# An antibody Fv against a putative archaeal flagellar protein D/E

The only tryptophan in this binding site sits in a loop, beside a mostly helical surface where glutamates and arginines mix with small hydrophobic residues. The target is putative archaeal flagellar protein D/E from Halolamina pelagica, possibly a single domain of it. All structures and binding effects here were computed, not measured in a laboratory.

Target: MLLETIPDGYAGEVLVMEWLATLMERSGPAGAFRAVDYYENVGWISPTVEQRLVDVIGGPALDVFVDPTQPREPTAEEHAVSHEYLRVMARMNEI

Starting Fv: VH: QVQLQQSGPGLVKPSGTLSLTCAVSGASISSFVLWSWVRQSPGRGLEWIGGIYGGIGSLYSPSLKSRVTMSVDQPKNQFSLHLTSVTAADTAVYYCARDTYIHDYWGQGTLVTVSS VL: DIQLTQSPSSLSVSVGDRVTITCRASQAISRLLAWYQQKPGKAPKLLLYAVNYLDSGVPSRFSGSGSGTDFTLTISSLQPEDFATYYCQHTSGYIFFGGGTKVEIK

Predicted complex (target, then binder):
Amino acid sequence: MLLETIPDGYAGEVLVMEWLATLMERSGPAGAFRAVDYYENVGWISPTVEQRLVDVIGGPALDVFVDPTQPREPTAEEHAVSHEYLRVMARMNEI
Amino acid sequence: QVQLQQSGPGLVKPSGTLSLTCAVSGASISSFVLWSWVRQSPGRGLEWIGGIYGGIGSLYSPSLKSRVTMSVDQPKNQFSLHLTSVTAADTAVYYCARDTYIHDYWGQGTLVTVSS
Amino acid sequence: DIQLTQSPSSLSVSVGDRVTITCRASQAISRLLAWYQQKPGKAPKLLLYAVNYLDSGVPSRFSGSGSGTDFTLTISSLQPEDFATYYCQHTSGYIFFGGGTKVEIK
């Protein structure tokens, strides 16, 4: 398990918002939901983290422009970016 | 404690293949982290060559992609770099690393000289 | 490709000086920006991550700031052990390093 919980407070919120906005702009909400589900299935994130991320993707705080007619699967590069956000947050939890 | 130990030849002929291996102890190579190769030369500074993201696969620097492969030997807990068609411009100190900006675990460095 | 341009490329300073190093990205980048310190003959050492978070054991005289294209590393009062080369790094899945800033004793 790479990330068990999202860091409490402002630091975790900023990283999650930046990460998910980027993921949604590139892959749309459907691509972002599939990515987060994949990360839980492969053991990168806990079910608790997955639910928190799903709530952010579906909530009003991430009101980014998304073309609903052109969803696509995240690329290996986008998954690598996701992995790096998760590692930064995991490091914050260790301190 | 995680340790990275590099091995491989320090002299390679032009047009040959540079091959280096990084042996990992204290963690599994199959873990969910980034395993990278980075090089450093006096004229160019630090340059990321590529890396292996656990569960995803390999991602290579666009400028080197046509000449680079990386591989994992899971039974030996090692990962390797292969750079083909080398020239004098590839002379550098080569490092393997884990989590190059979150976890500061670096190999000892290997000077590779490309010379006839 | 994102290019990171550090300035200055070198500077001569005295112990106790305030040191400011800048890292400029060729386009706006995320908060996945780190700073490394490297001493001769050694591998780089992580100093700051996520713009302004100090790695474990890094003294509080080091600080980071910035967003978008402009990022800064500051050493509030330089100590003898701080003479080194400093690199910024950004990741977008691909990893980019700045050209380095050598901090030398005057």

Numbering is sequential along each chain, not by an antibody scheme. Binder residues carry VH or VL, and unprefixed residues belong to the target.

In the starting model, CDR-H1 and CDR-H2 lay against that tryptophan, W44, and the helix around A80. CDR-H3 met E84, R87, V88 and R91, while VL reached E18, E77, Y85 and the C-terminal end. Each mutant was built on the working design, the best one so far, and compared with it.

## The light-chain loops

The VL D55Y + VL S92Y change was predicted to hurt binding. In CDR-L2, VL D55 had formed a salt bridge with R91, which an uncharged tyrosine cannot do. In CDR-L3, VL S92 had only brushed E77 and V81. The mutant could not be placed reliably, so lost charge and added bulk both remained possible causes. The starting Fv stayed the working design.

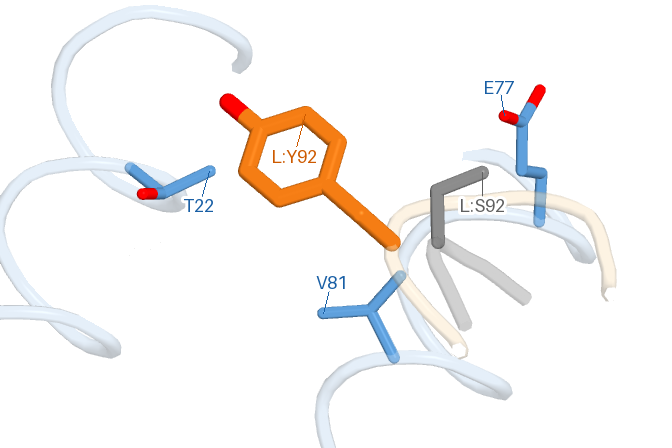
VL S92Y laid onto the earlier pose near T22, E77 and V81, with the old side chain gray, the new one orange and target residues blue. Throughout, dashed lines are the polar contacts of just the one model drawn; the discussion ignores those that don't recur across predictions.

## CDR-H2, CDR-H3 and neighbouring VL positions

VH G54W + VH Y101K, compared with the working design, produced far tighter predicted binding. In CDR-H3, VH Y101 had packed on E84 and V88. The lysine instead lay against A90, made a backbone-to-backbone hydrogen bond with R91 and paired its charge with E94. The loop appeared to shift: VH T100 gained a backbone hydrogen bond to R91, and VH I102 left R87 for E94. In CDR-H2, VH W54 only grazed W44, while nearby VH F32 gained packing on G43. Neither substitution could be credited alone, and both were carried forward.

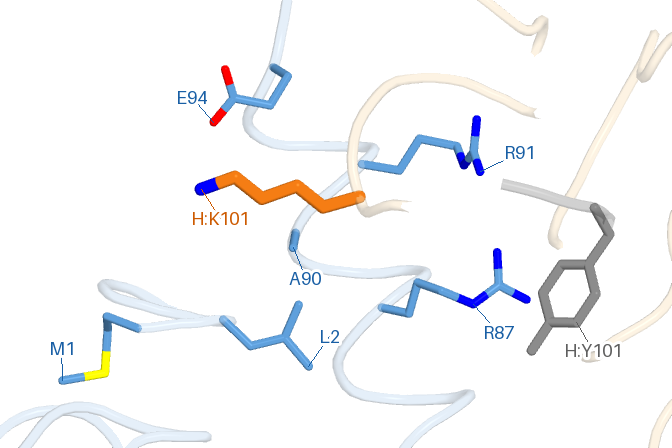
VH Y101K near R87, A90, R91 and E94, with the old binder laid onto the new pose.

Predicted affinity following VH T100G + VL Y53L was maintained. Glycine kept the hydrogen bond to R91, as a backbone interaction allows. The CDR-L2 leucine still packed on M92 but lacked the tyrosine's contact with A11. The VH K101 salt bridge with E94 also disappeared, suggesting that it was dispensable. Neither substitution was kept.

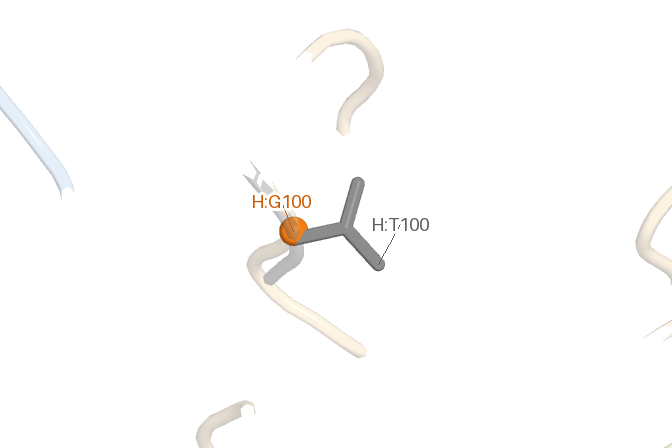
VH T100G, with no target residue close enough to be drawn.

The VH G55A + VH D104S change was computed to be neutral for binding. Alanine preserved the CDR-H2 backbone hydrogen bond to Y38 and added packing on V42 and W44, while VH L59 settled against E77. At the end of CDR-H3, serine skimmed R91 just as aspartate had. The extra packing brought no net gain, and the working design stood.

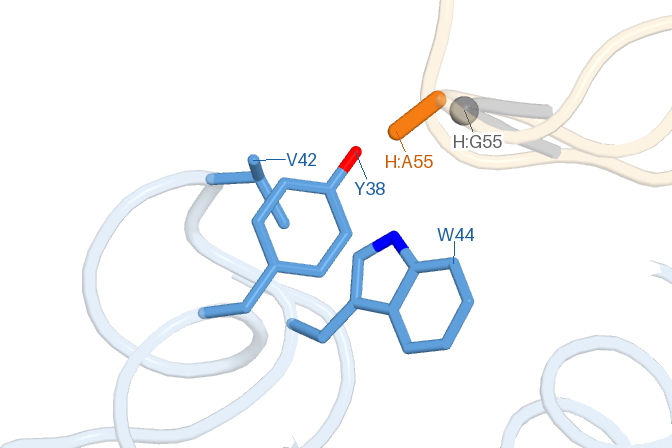
VH G55A beside Y38, V42 and W44.

VH Y53M + VL A50E produced much looser predicted binding than the working design. VH Y53 had rested its ring on A80, and VL A50 had lightly touched V88 and M92. No dependable pose emerged. A flexible methionine may have replaced the flat ring poorly, or the glutamate may have been costly beside hydrophobic side chains. The pair was dropped.

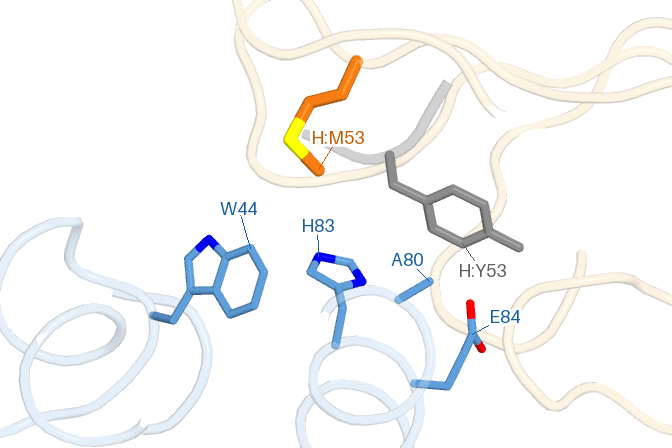
VH Y53M laid onto the earlier pose near W44, A80, H83 and E84.

## Around E77 and A80

Modelled affinity following VH L59Q + VL G93S fell steeply. Both original residues had sat at the margin of E77 and A80, with VL G93 also near V81. The mutant's placement was uncertain, and such faint contacts did not explain the loss. Possibly VH 59 needed a nonpolar side chain, or CDR-L3 needed glycine's small size and flexibility. Both were left as before.

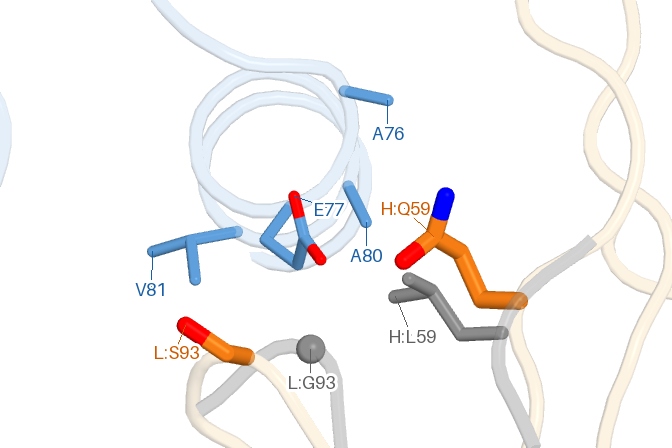
VH L59Q and VL G93S near A76, E77, A80 and V81.

## The charged contacts

The VH D99N + VL R31Q change was predicted to hurt binding severely. In the working design, VH D99 formed salt bridges with R87 and R91, and VL R31 in CDR-L1 packed on E18 with a backbone hydrogen bond. Each substitution removed a charge facing its opposite, a plausible cause, although no reliable complex was available to confirm it. Neither was retained.

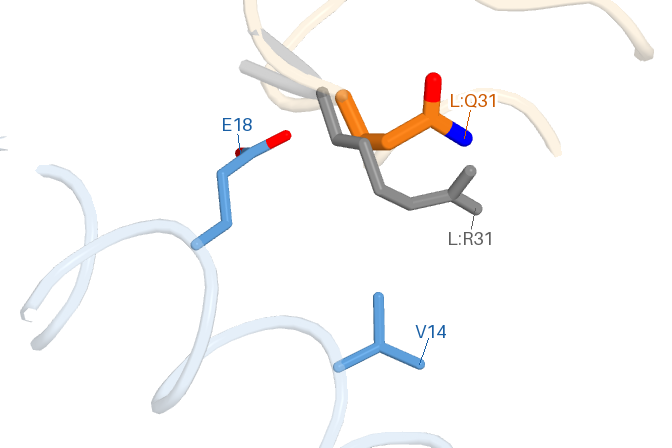
VL R31Q laid onto the earlier pose beside V14 and E18.

## The tip of CDR-H3 and the flanking loops

VH K101Q + VL S30N gave predicted binding equivalent to the working design. Glutamine gave up the lysine's contacts with A90, R91 and E94 for a backbone hydrogen bond to E84 and packing on V88. VH I102 moved from E94 to R91, and VH T100 lost its bond to R91. Meanwhile VL N30 hydrogen-bonded to Y85, which serine had only approached, and VH W54 gained a backbone hydrogen bond to W44. Gains and losses apparently balanced, and the mutant was not adopted.

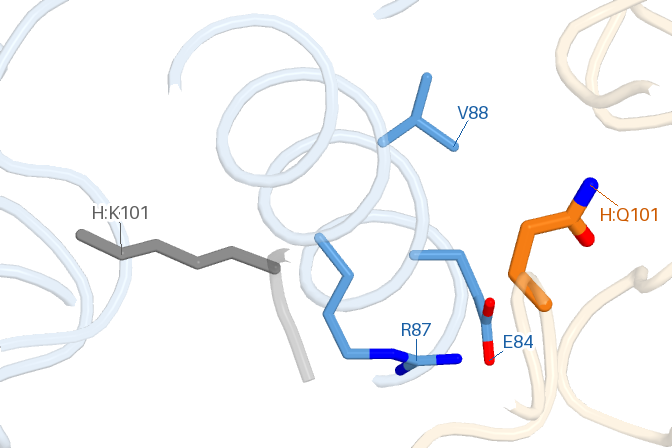
VH K101Q near E84, R87 and V88, with the old binder laid onto the new pose.

Computed affinity following VH G55N + VH K101I held about level. Asparagine, like alanine, kept the backbone hydrogen bond to Y38. Isoleucine traded the lysine's contacts for a backbone hydrogen bond to E84, VH I102 moved from E94 to V88, and VH T100 again released R91. VH R98 came near the like-charged R87. CDR-H3 thus seemed to have alternative seatings, and the earlier large gain probably did not rest on lysine's charge alone. The working design was unchanged.

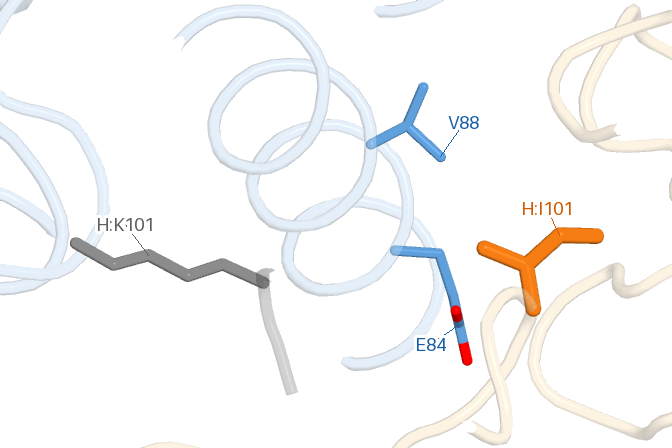
VH K101I near E84 and V88, with the old binder laid onto the new pose.

## CDR-L2, CDR-L3 and the base of CDR-H3

The VL D55K + VL G93Y change was predicted to hurt binding greatly. The lysine reversed the charge that had paired with R91 and found no steady partner. The Fv took a different pose, with VL Y93 on F33 and V54, away from the glycine's neighbours E77, A80 and V81. Repulsion or crowding may have disfavoured the original site. Both substitutions were discarded.

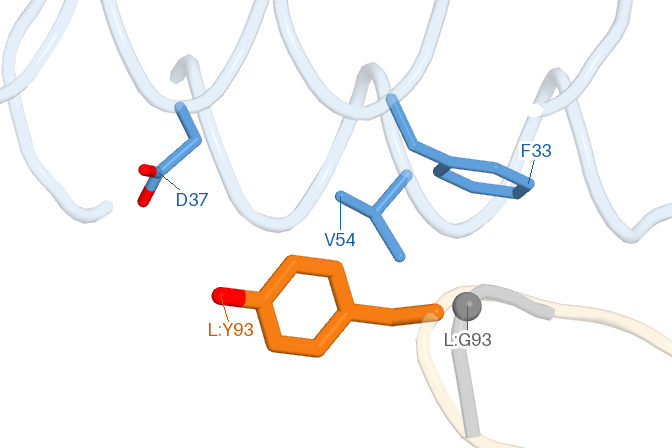
VL G93Y near F33, D37 and V54, with the old binder laid onto the new pose.

VH D104L + VL S92D, set against the working design, produced far looser modelled binding, with no trustworthy pose. VH D104 had only skimmed R91, and serine had been tolerated there, so losing that charge was an unlikely explanation by itself. Leucine's hydrophobic bulk may have fitted badly, or VL D92 may have been repelled by E77, which the serine had bordered. Neither was kept.

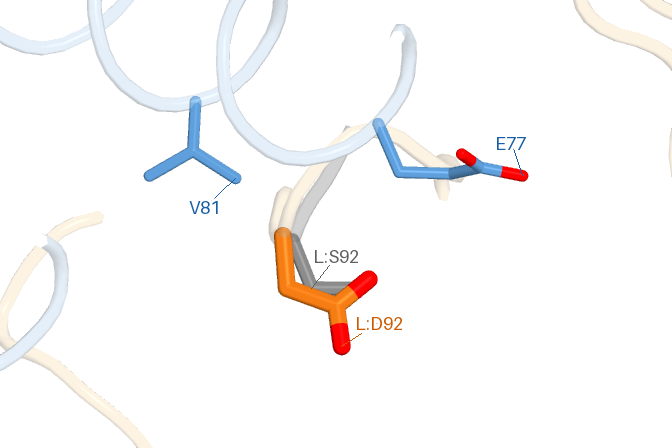
VL S92D beside E77 and V81.

## The heavy chain from W44 to the C-terminal helix

Predicted affinity following VH F32M + VH L59I increased. In CDR-H1, phenylalanine had packed on M1, G43 and W44, whereas methionine lay loosely among L2, V42, G43, W44 and H83. Isoleucine turned the leucine's marginal contact into packing on A76 and E77. VH W54 gained a backbone hydrogen bond to W44, and VL Y94 a hydrogen bond to E77. The branched side chain may have fitted the helix better, though its effect was not isolated. This mutant became the working design.

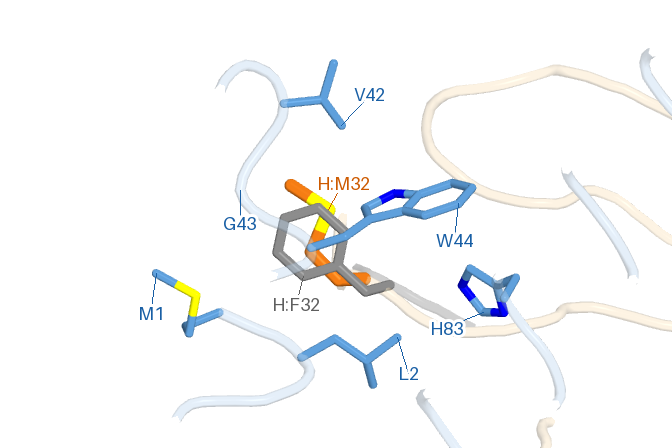
VH F32M among M1, L2, V42, G43, W44 and H83.

The VH I56L + VH K101M change was predicted to hurt binding. Leucine kept the isoleucine's packing on W44 and H79 but lost A80. Methionine left A90 and only grazed E84 and V88. VH D99 and VH T100 lost their bonds to R91, as did VH W54 to W44, despite new contacts from VH M32 to W44 and H83 and from VH I102 to R87. Since other replacements of VH K101 had been tolerated, the altered shape at VH 56 was a reasonable suspect. The pair was set aside.

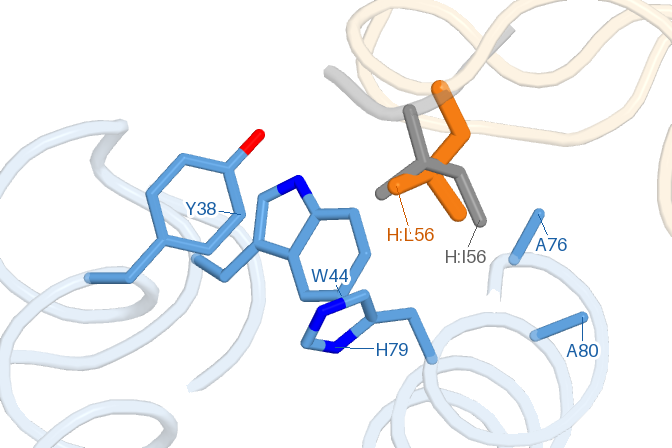
VH I56L near Y38, W44, A76, H79 and A80.

## Around R87 and R91

VH I102Y + VL Y49V produced much looser computed binding than the working design. VH I102 had packed on E94 and made a backbone hydrogen bond with R91, whereas tyrosine scarcely reached R91. The framework residue VL Y49 had spanned V88, R91 and M92, and the shorter valine covered only V88. Thinner contact on both sides of R91 probably accounted for the drop, and neither substitution went forward.

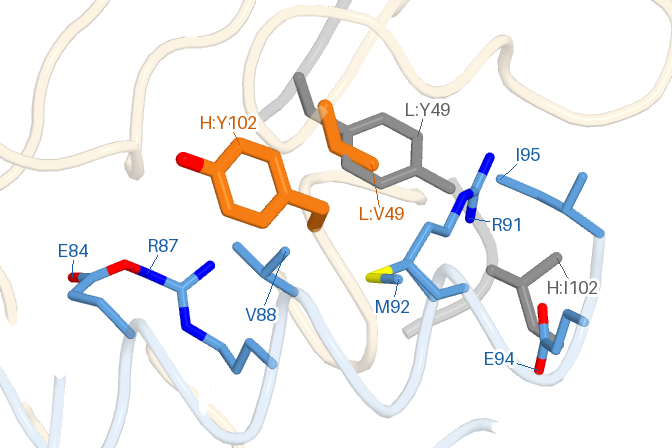
VH I102Y and VL Y49V near R87, V88, R91, M92 and E94.

Modelled affinity following VH L34V + VH D99E increased. In CDR-H1, valine brushed only H83, where leucine had also bordered E84 and R87. The longer glutamate kept the salt bridge with R87 but gave up R91, and VH D104 now paired with both arginines. That arrangement apparently outweighed the approach of VH E99 to the like-charged E84 and the loss of a hydrogen bond from VH Y53 to E84. The smaller valine may have made room for it. Both substitutions were carried forward.

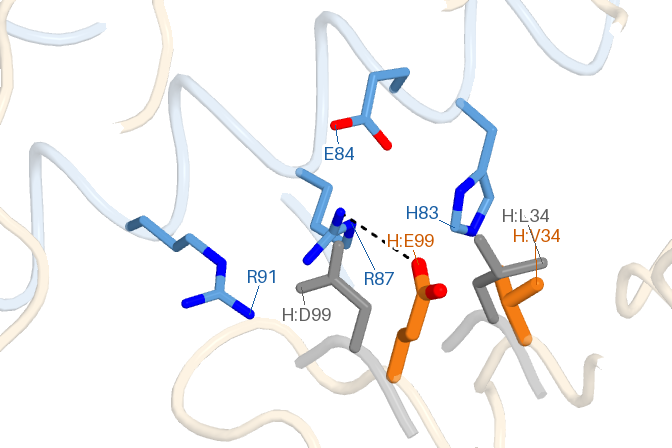
VH L34V and VH D99E near H83, E84, R87 and R91.

The VH H103I + VH D104R change was predicted to hurt binding sharply, and the complex could not be modelled with confidence. VH H103 had only skirted R91, but VH D104 by now bridged R87 and R91. An arginine there would face like charges, the likelier cause, although the isoleucine may have contributed. The working design stayed.

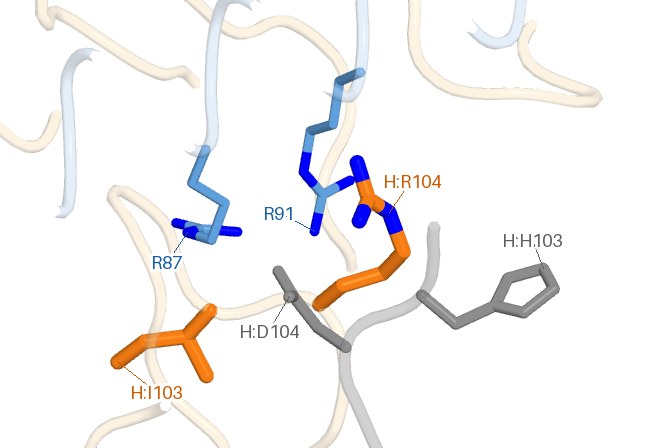
VH H103I and VH D104R laid onto the earlier pose beside R87 and R91.

## What this target wants from a binder

The best design overall carried VH F32M + L34V + G54W + L59I + D99E + Y101K, with VL unchanged. It was predicted to bind far better than the starting Fv, with a confidently modelled interface.

Final Fv: VH: QVQLQQSGPGLVKPSGTLSLTCAVSGASISSMVVWSWVRQSPGRGLEWIGGIYWGIGSIYSPSLKSRVTMSVDQPKNQFSLHLTSVTAADTAVYYCARETKIHDYWGQGTLVTVSS VL: DIQLTQSPSSLSVSVGDRVTITCRASQAISRLLAWYQQKPGKAPKLLLYAVNYLDSGVPSRFSGSGSGTDFTLTISSLQPEDFATYYCQHTSGYIFFGGGTKVEIK

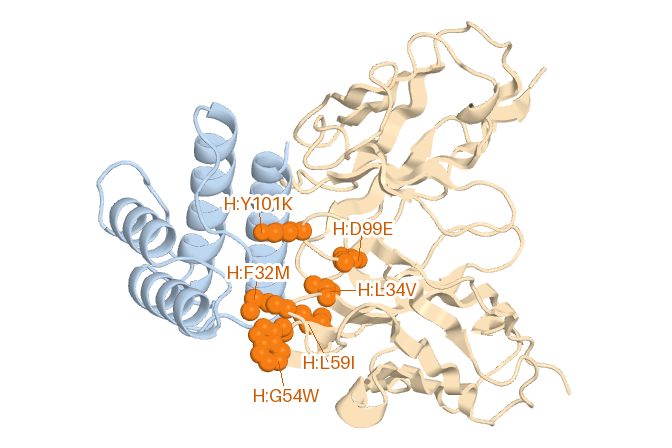
The whole final complex, with the target pale blue, the binder pale orange and side chains that differ from the start as orange spheres.

Because substitutions came in pairs, preferences at single positions remain inferences. The predictions favour acidic side chains facing R87 and R91, at VH 99, VH 104 and VL 55, and arginine at VL 31 facing E18. They favour aromatic rings at VH 53 over A80 and H83 and at VL 49 across V88, R91 and M92. Isoleucine suits VH 56 against W44, H79 and A80, VH 59 against A76 and E77, and VH 102 beside E94. Tryptophan at VH 54 with lysine at VH 101 gave the largest predicted gain, though VH 101 also accepted glutamine or isoleucine. VH 55 and VH 100, which bond through their backbones, tolerated other side chains.

The predictions argue against positive charges facing the arginines, against removing the acid at VH 99 or VL 55, and against placing an acid at VL 50 or VL 92. They also favour keeping VL S92 and VL G93, since every mutant that enlarged either fared worse.